The target is a bacterial DUF433 domain-containing protein.

Target sequence: MQLEDYFNVLAPNDIRLKGSRIGIETILYDYIYRDRTPEEIAKIYTSLTLEQVYATILYYLHNQESISQYIADWLEWGHQQRQAQARNPHPAAARLQKLREQQKAEKKGYEPQVSHG

Starting minibinder sequence: SIEDDIYEKAVEYYEEKLGSENPPQEALEVVDKLTDEYKENNPNLSEKDKEILKSLRVEFFRLLMEDQ

Predicted complex (target, then binder):
Amino acid sequence: MQLEDYFNVLAPNDIRLKGSRIGIETILYDYIYRDRTPEEIAKIYTSLTLEQVYATILYYLHNQESISQYIADWLEWGHQQRQAQARNPHPAAARLQKLREQQKAEKKGYEPQVSHG
Amino acid sequence: SIEDDIYEKAVEYYEEKLGSENPPQEALEVVDKLTDEYKENNPNLSEKDKEILKSLRVEFFRLLMEDQ
């Protein structure tokens, strides 16, 4: 079984897990920038198996230069789209942000004492 | 419009799932599903429309996952 058999390449900038619609950038963002373990990632995304998460990390490690560029391009694309939206924001974006703040405030009352250091 | 329909459904899903453990992640998976289904049902989409669908996925990731 080859490593690439875990993925559907929809375009050079759009690589997804088979059986899930989640892109590798979602998994790798959590792994690289949020310091989440593969086990934590698999618990967070209910459509993923732990095997799929490890396969994505291995794919990144085996192809670091190209996948690092994939992630960088994805981040830059998001930045450009956010600048465009800031001139004409969707009304639902503000509603989502409000719901997020409400959820965080409710969980903060019960959140364990977790420090990053 | 495509954007409005997807936003409304994602917001409704998020509201419905506020009591669950990971509502932002569940809403993101819904956006991924809806944009993919739209492309499957409309195989002759323009490149502009494909870019709109991609930007929605990125936008929702940012709103739901990169928040403070």
């Amino acid at each position: 079984m080859q490593l690439e058999d875990y993925f559907n390449v929809l375009a050079p900038n759009d690589i997804r897990l088979k059986g899930s619609r989640i892109g590798i950038e979602t998994i790798l963002y959590d792994y690289i920038y949020r310091d989440r373990t593969p086990e934590e990632i698999a618990k967070i995304y209910t459509s993923l198996t732990l095997e799929q998460v490890y396969a994505t990390i291995l794919y990144y490690l085996h192809n670091q230069e190209s996948i690092s560029q994939y992630i960088a391009d994805w981040l830059e694309w998001g930045h450009q789209q956010r600048q465009a939206q800031a001139r004409n924001p969707h009304p639902a974006a503000a509603r989502l942000q409000k719901l997020r703040e409400q959820q965080k405030a409710e969980k903060k009352g019960y959140e364990p004492q977790v420090s990053h250091g | 419009s495509i954007e409005d329909d997807i936003y409304e459904k994602a917001v409704e899903y998020y509201e419905e799932k506020l009591g669950s453990e990971n509502p932002p992640q569940e809403a993101l998976e819904v956006v991924d599903k809806l944009t993919d289904e739209y492309k499957e049902n409309n195989p002759n989409l323009s490149e502009k429309d494909k870019e709109i669908l991609k930007s929605l996925r990125v936008e929702f990731f940012r709103l739901l996952m990169e928040d403070q």

Nothing here is measured in an experiment: the structures and all effects on binding are a model's predictions.

Q: The binder's last residue, Gln68, only grazes the target's Gln97, Glu101 and Lys104. What comes of changing glutamine 68 to isoleucine?

A: The design is predicted to bind worse, so the starting sequence remains the template, the best design so far and the base for the next. The variant cannot be placed reliably on the target, which leaves the cause open.

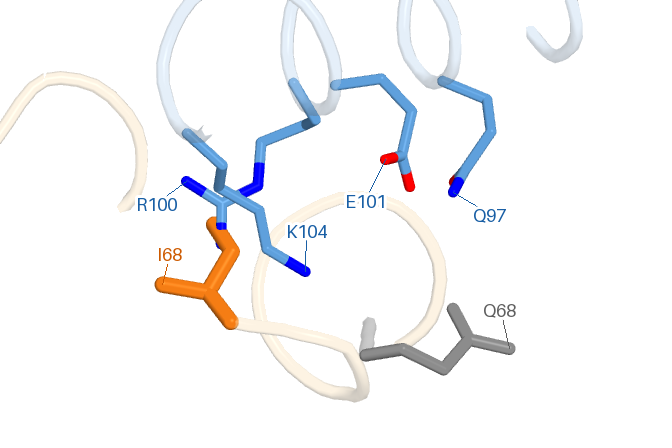
Glutamine 68 (gray) to isoleucine (orange), overlaid on the template's pose, with the target's Gln97, Arg100, Glu101 and Lys104 in blue. In every panel, a dashed line is a polar contact in that particular model; only those that persist from model to model count as bonds in the text.

Q: Val31, in the binder's second helix, has no lasting contact with the target. Does changing valine 31 to isoleucine matter?

A: The substitution is predicted to be harmless but no help, and the template stays. Ile31 finds no steady partner either, and the binder's Phe61 loses contact with the target's Thr26 at no evident cost.

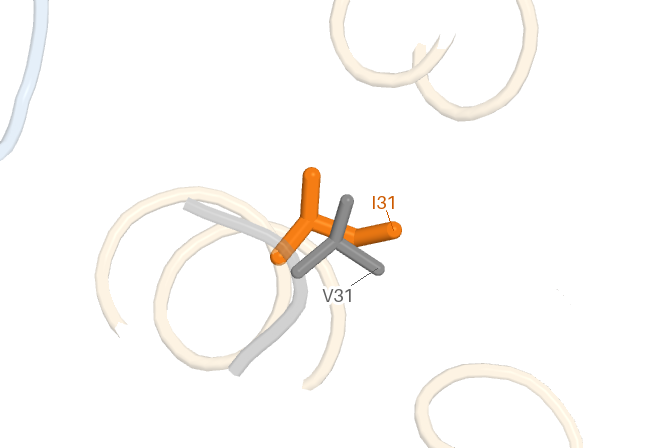
Valine 31 to isoleucine, with no target residue near enough to draw.

Q: The binder's Glu15 forms a salt bridge with the target's Arg95 and touches Leu99, while its Gln25 rests against the target's Ile44 and Tyr45. How does a design fare with glutamate 15 to valine and glutamine 25 to leucine?

A: It is predicted to bind worse and is set aside. No dependable complex emerges. The missing charge at position 15 may matter, but the two effects cannot be separated.

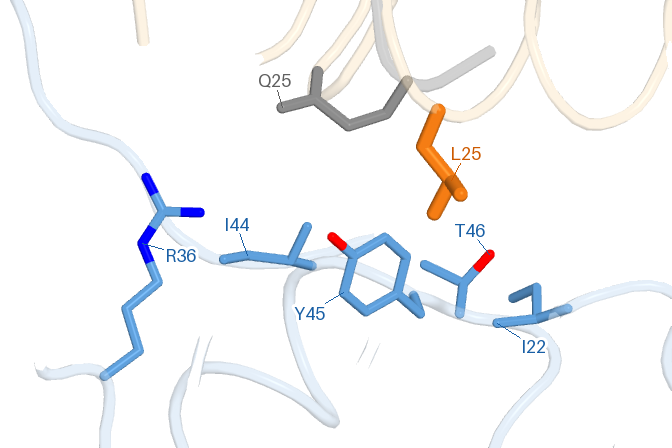
Glutamine 25 to leucine, near the target's Ile22, Ile44 and Tyr45.

Q: Asp67, in the binder's tail, makes a salt bridge with the target's Arg100. What follows from aspartate 67 to asparagine?

A: The substitution is predicted to be harmful, and the template holds. The binding geometry is uncertain, but asparagine is close to aspartate in shape, which points to the lost negative charge.

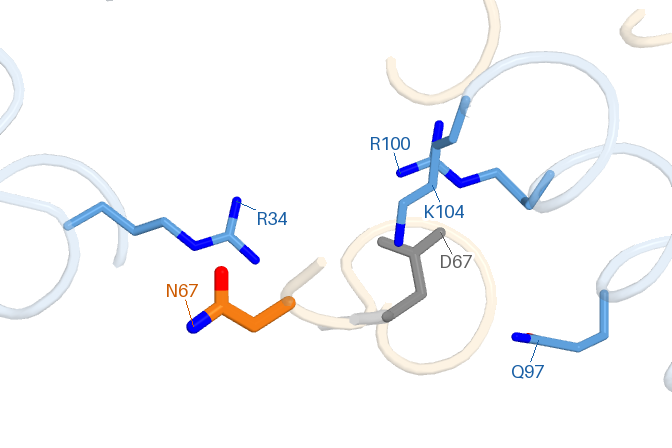
Aspartate 67 to asparagine, overlaid on the template's pose, near the target's Arg34, Arg100 and Lys104.

Q: Lys54, in the binder's third helix, lies against the target's Trp77. What about lysine 54 to glutamate, together with aspartate 67 to alanine beside the target's Arg100?

A: This design is predicted to bind worse and is dropped. It has no trustworthy placement. Removing the charge at position 67 is again a plausible cause, though Glu54 may contribute.

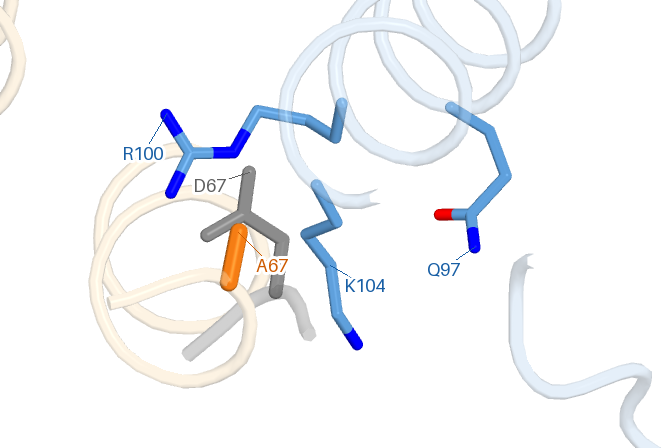
Aspartate 67 to alanine, near the target's Gln97, Arg100 and Lys104.

Q: Asp32, in the binder's second helix, just brushes the target's Arg21 and Ile22. What does aspartate 32 to phenylalanine do?

A: The design is predicted to bind far better and becomes the template. Phe32 settles against both loop residues, probably because its ring can cover the isoleucine and the arginine's hydrocarbon stem. Elsewhere, the binder's Pro24 meets the target's Gln103, its Arg57 hydrogen-bonds to the backbone of the target's Arg21, and its Glu66 backbone bonds to the target's Arg34.

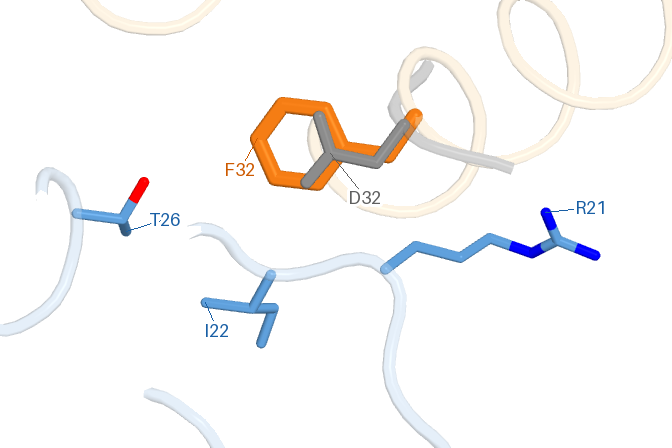
Aspartate 32 to phenylalanine, near the target's Arg21, Ile22 and Thr26.

Q: Leu63, in the binder's third helix, sits against the target's Leu96 and Gln97. What happens with leucine 63 to asparagine?

A: Predicted binding is worse, so leucine stays. Asn63 still touches Leu96, and the target's Arg100 gains a hydrogen bond to its backbone and a contact with the binder's Leu64. Even so, a polar amide is probably a poor neighbor for a nonpolar leucine.

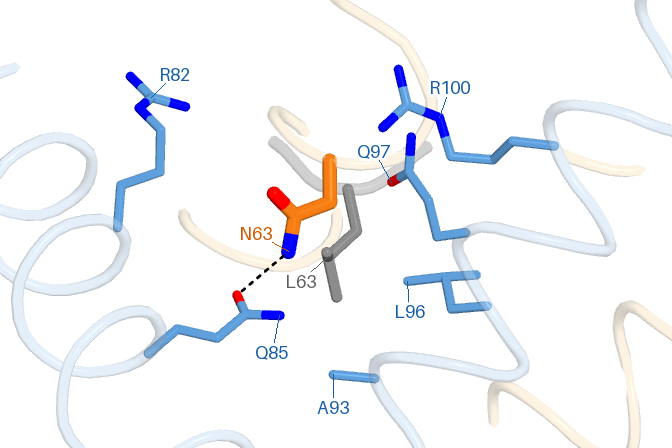
Leucine 63 to asparagine, near the target's Leu96, Gln97 and Arg100.

Q: The binder's Glu66 leans on the target's Tyr29, and its backbone hydrogen-bonds to the target's Arg34. How does glutamate 66 to lysine fare?

A: The charge reversal is predicted to be harmful and is not kept. Lys66 scarcely reaches Tyr29 and the hydrogen bond disappears, perhaps because nearby target arginines repel it.

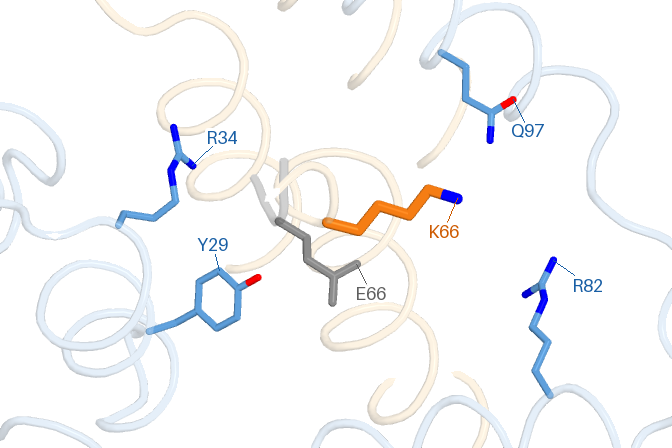
Glutamate 66 to lysine, near the target's Tyr29, Arg34 and Arg82.

Q: Arg62, in the binder's third helix, touches the target's Gly78 and the likewise positive Arg82. What is the effect of arginine 62 to phenylalanine?

A: It is predicted to be helpful, and Phe62 joins the template. The ring contacts the target's Tyr29, Trp74 and Arg82. That aromatic packing, possibly aided by reduced repulsion, seems to outweigh a lost hydrogen bond between the binder's Tyr14 and the target's Gln103.

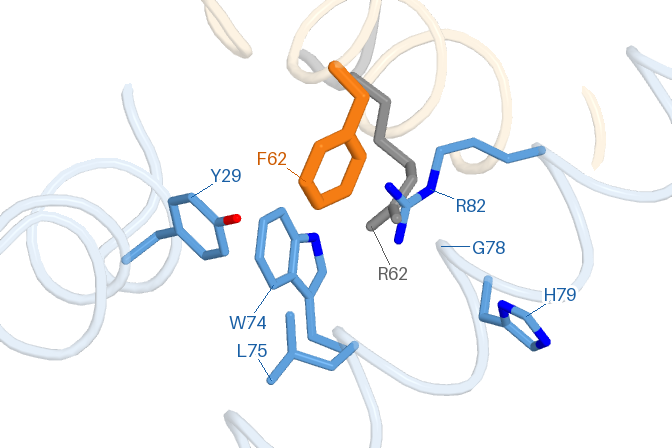
Arginine 62 to phenylalanine, near the target's Tyr29, Trp74, Gly78 and Arg82.

Q: The binder's Asp36 forms salt bridges with the target's Arg16 and Arg21, and its Val58 nestles among the target's Trp74, Trp77, Gly78 and Gln81. What results from aspartate 36 to proline with valine 58 to alanine?

A: The design is predicted to bind far worse and is discarded, with no reliable bound arrangement. Proline cannot make those bridges and may distort the second helix, while alanine fills less space. Either could be responsible.

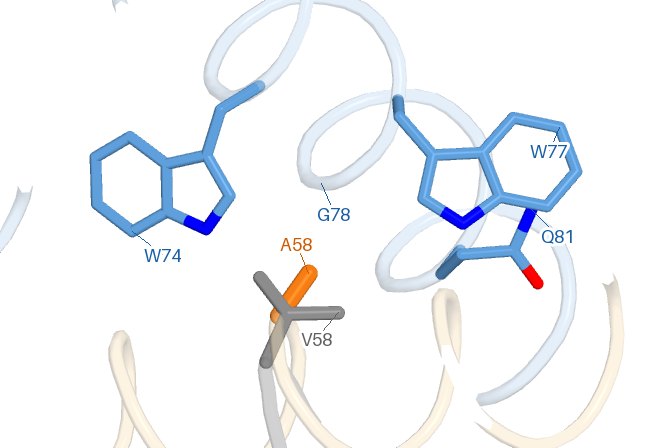
Valine 58 to alanine, near the target's Trp74, Trp77, Gly78 and Gln81.

Q: Tyr14, in the binder's first helix, lies across the target's Leu96, Leu99 and Arg100. What comes of tyrosine 14 to leucine?

A: Predicted binding is about the same, and the template keeps tyrosine. Leu14 touches only Leu96, while the binder's Asn22 and Pro24 lose their respective links to the target's Ile44 and Gln103. The contacts do not explain why this costs so little.

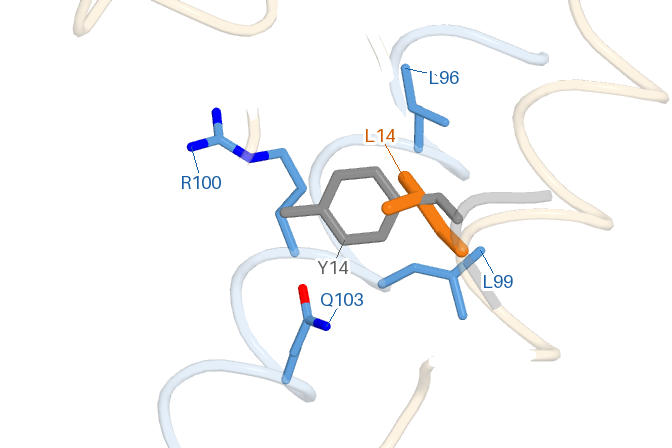
Tyrosine 14 to leucine, near the target's Leu96, Leu99 and Arg100.

Q: The binder's Phe62 contacts the target's Tyr29, Trp74 and Arg82. What does phenylalanine 62 to glutamate do?

A: The design is predicted to bind far worse, so Phe62 remains. Glu62 touches the target's Gly78 and Arg82 without forming a salt bridge, and leaves both aromatic partners. Contacts also shift along the binder's first loop and second helix. This position apparently depends more on ring packing than on opposite charge.

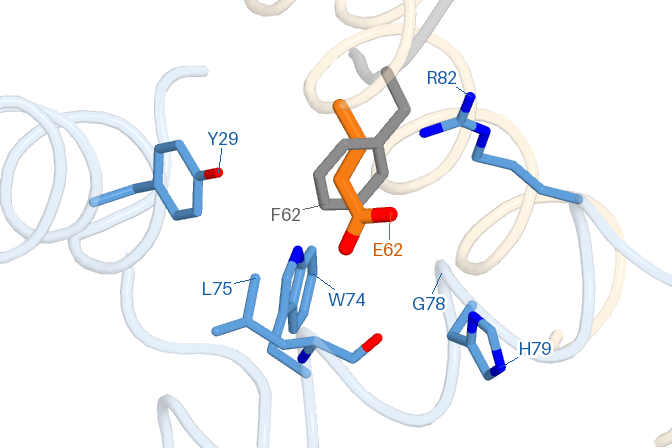
Phenylalanine 62 to glutamate, near the target's Tyr29, Trp74, Gly78 and Arg82.

Q: The binder's Glu29 touches the target's Ile22 and hydrogen-bonds to Ser47. Its Arg57 lies against the target's like-charged Arg16 and bonds to the Arg21 backbone. What about glutamate 29 to alanine with arginine 57 to tyrosine?

A: The pair is predicted to be very harmful, and the template is unchanged. The model cannot settle on a complex. Lost hydrogen bonds to the target's loops are a possible cause, but neither substitution is tested alone.

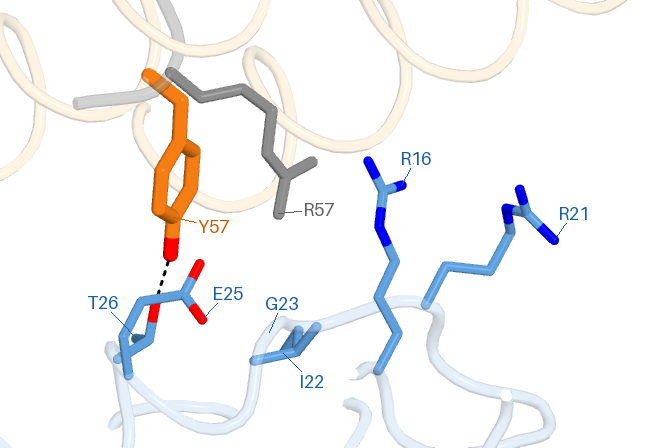
Arginine 57 to tyrosine, near the target's Arg16, Arg21 and Glu25.

Q: In the binder's first helix, Tyr7 rests on the target's His90, Ala92 and Ala93, while Glu12 has no steady partner. How do tyrosine 7 to tryptophan and glutamate 12 to aspartate fare together?

A: This design is predicted to bind better and becomes the template. Trp7 covers the same residues with a larger ring, and Asp12 forms a salt bridge with the target's Arg95; either may account for the gain. The binder's Ser55 also hydrogen-bonds to the target's Gln81, while its Phe60 leaves the target's Leu96.

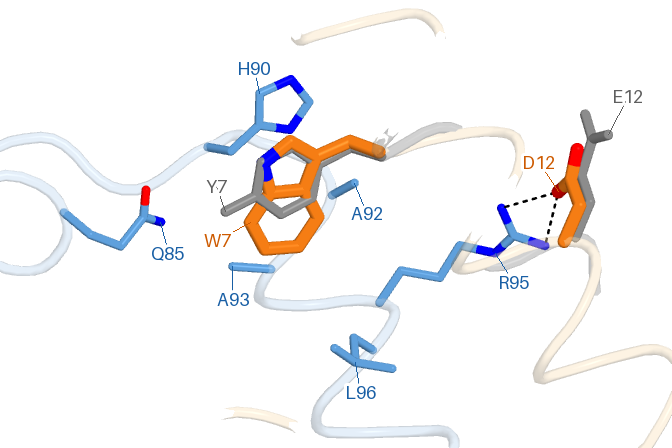
Tyrosine 7 to tryptophan and glutamate 12 to aspartate, near the target's His90, Ala92, Ala93 and Arg95.

Q: In the template's third helix, Glu59 touches the target's Gln81, and Glu66 now forms a salt bridge with the target's Arg82. What follows from glutamate 59 to isoleucine with glutamate 66 to isoleucine?

A: Together they are predicted to be helpful, and both are carried forward. Ile59 contacts the target's Gln81 and Gln85, and Ile66 the target's Tyr29 and Arg34. The binder's Asp67 takes over the Arg82 bridge and its Gln68 backbone bonds to the target's Lys104, although its Ser55 hydrogen bond and a Leu18 contact lapse. Added nonpolar packing may explain the gain, which cannot be assigned to either isoleucine.

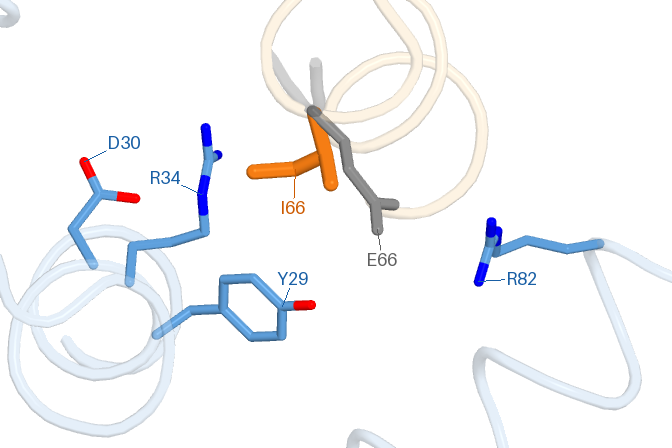
Glutamate 66 to isoleucine, near the target's Tyr29, Arg34 and Arg82.

Q: The binder's Lys33 lies along the target's Arg21, and its Val58 meets the target's Trp74, Trp77, Gly78 and Gln81. What happens with lysine 33 to glutamate and valine 58 to threonine?

A: The design is predicted to bind worse and is not adopted. Glu33 gains a salt bridge with Arg21, but Thr58 keeps only Trp74, to which it hydrogen-bonds, and the binder's Gln68 loses its backbone bond. Reduced packing at position 58 is a likely cause, though it is not isolated.

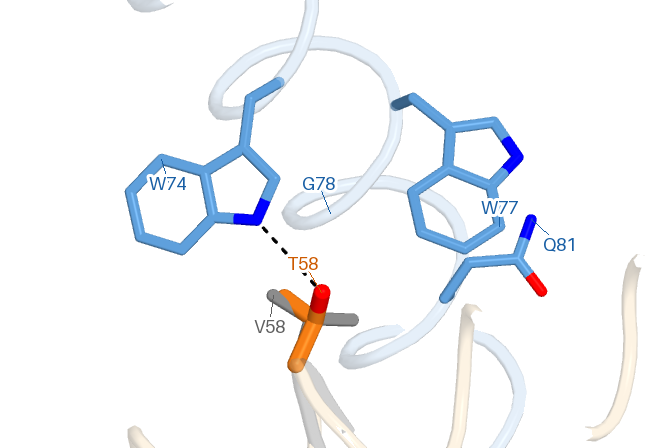
Valine 58 to threonine, near the target's Trp74, Trp77, Gly78 and Gln81.

The best design overall carries Trp7, Asp12, Phe32, Ile59, Phe62 and Ile66, and is predicted to bind far better than the start.

Final sequence: SIEDDIWEKAVDYYEEKLGSENPPQEALEVVFKLTDEYKENNPNLSEKDKEILKSLRVIFFFLLMIDQ

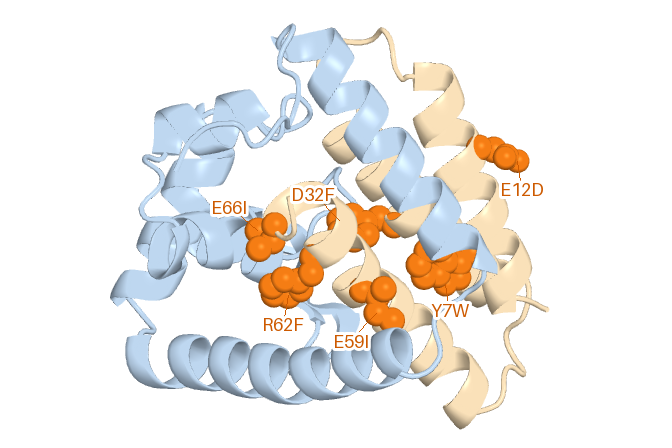
The final complex, with the target pale blue, the binder pale orange and the side chains that differ from the start as orange spheres.

For this target, the predictions most clearly favor aromatic rings at binder positions 32, against the target's Arg21 and Ile22, and 62, against its Tyr29, Trp74 and Arg82. They also favor nonpolar leucine at 63 and, on evidence from paired substitutions, tryptophan at 7, valine at 58 and isoleucine at 59 and 66. Around this packing, the favored design sets acidic residues at 12, 15, 36 and 67 against target arginines, and keeps hydrogen bonds from its Glu29 and Arg57. The predictions argue against a charged side chain at 62, lysine at 66, asparagine at 63 or 67 and isoleucine at 68, and, less certainly, against proline at 36 or a smaller or polar residue at 58.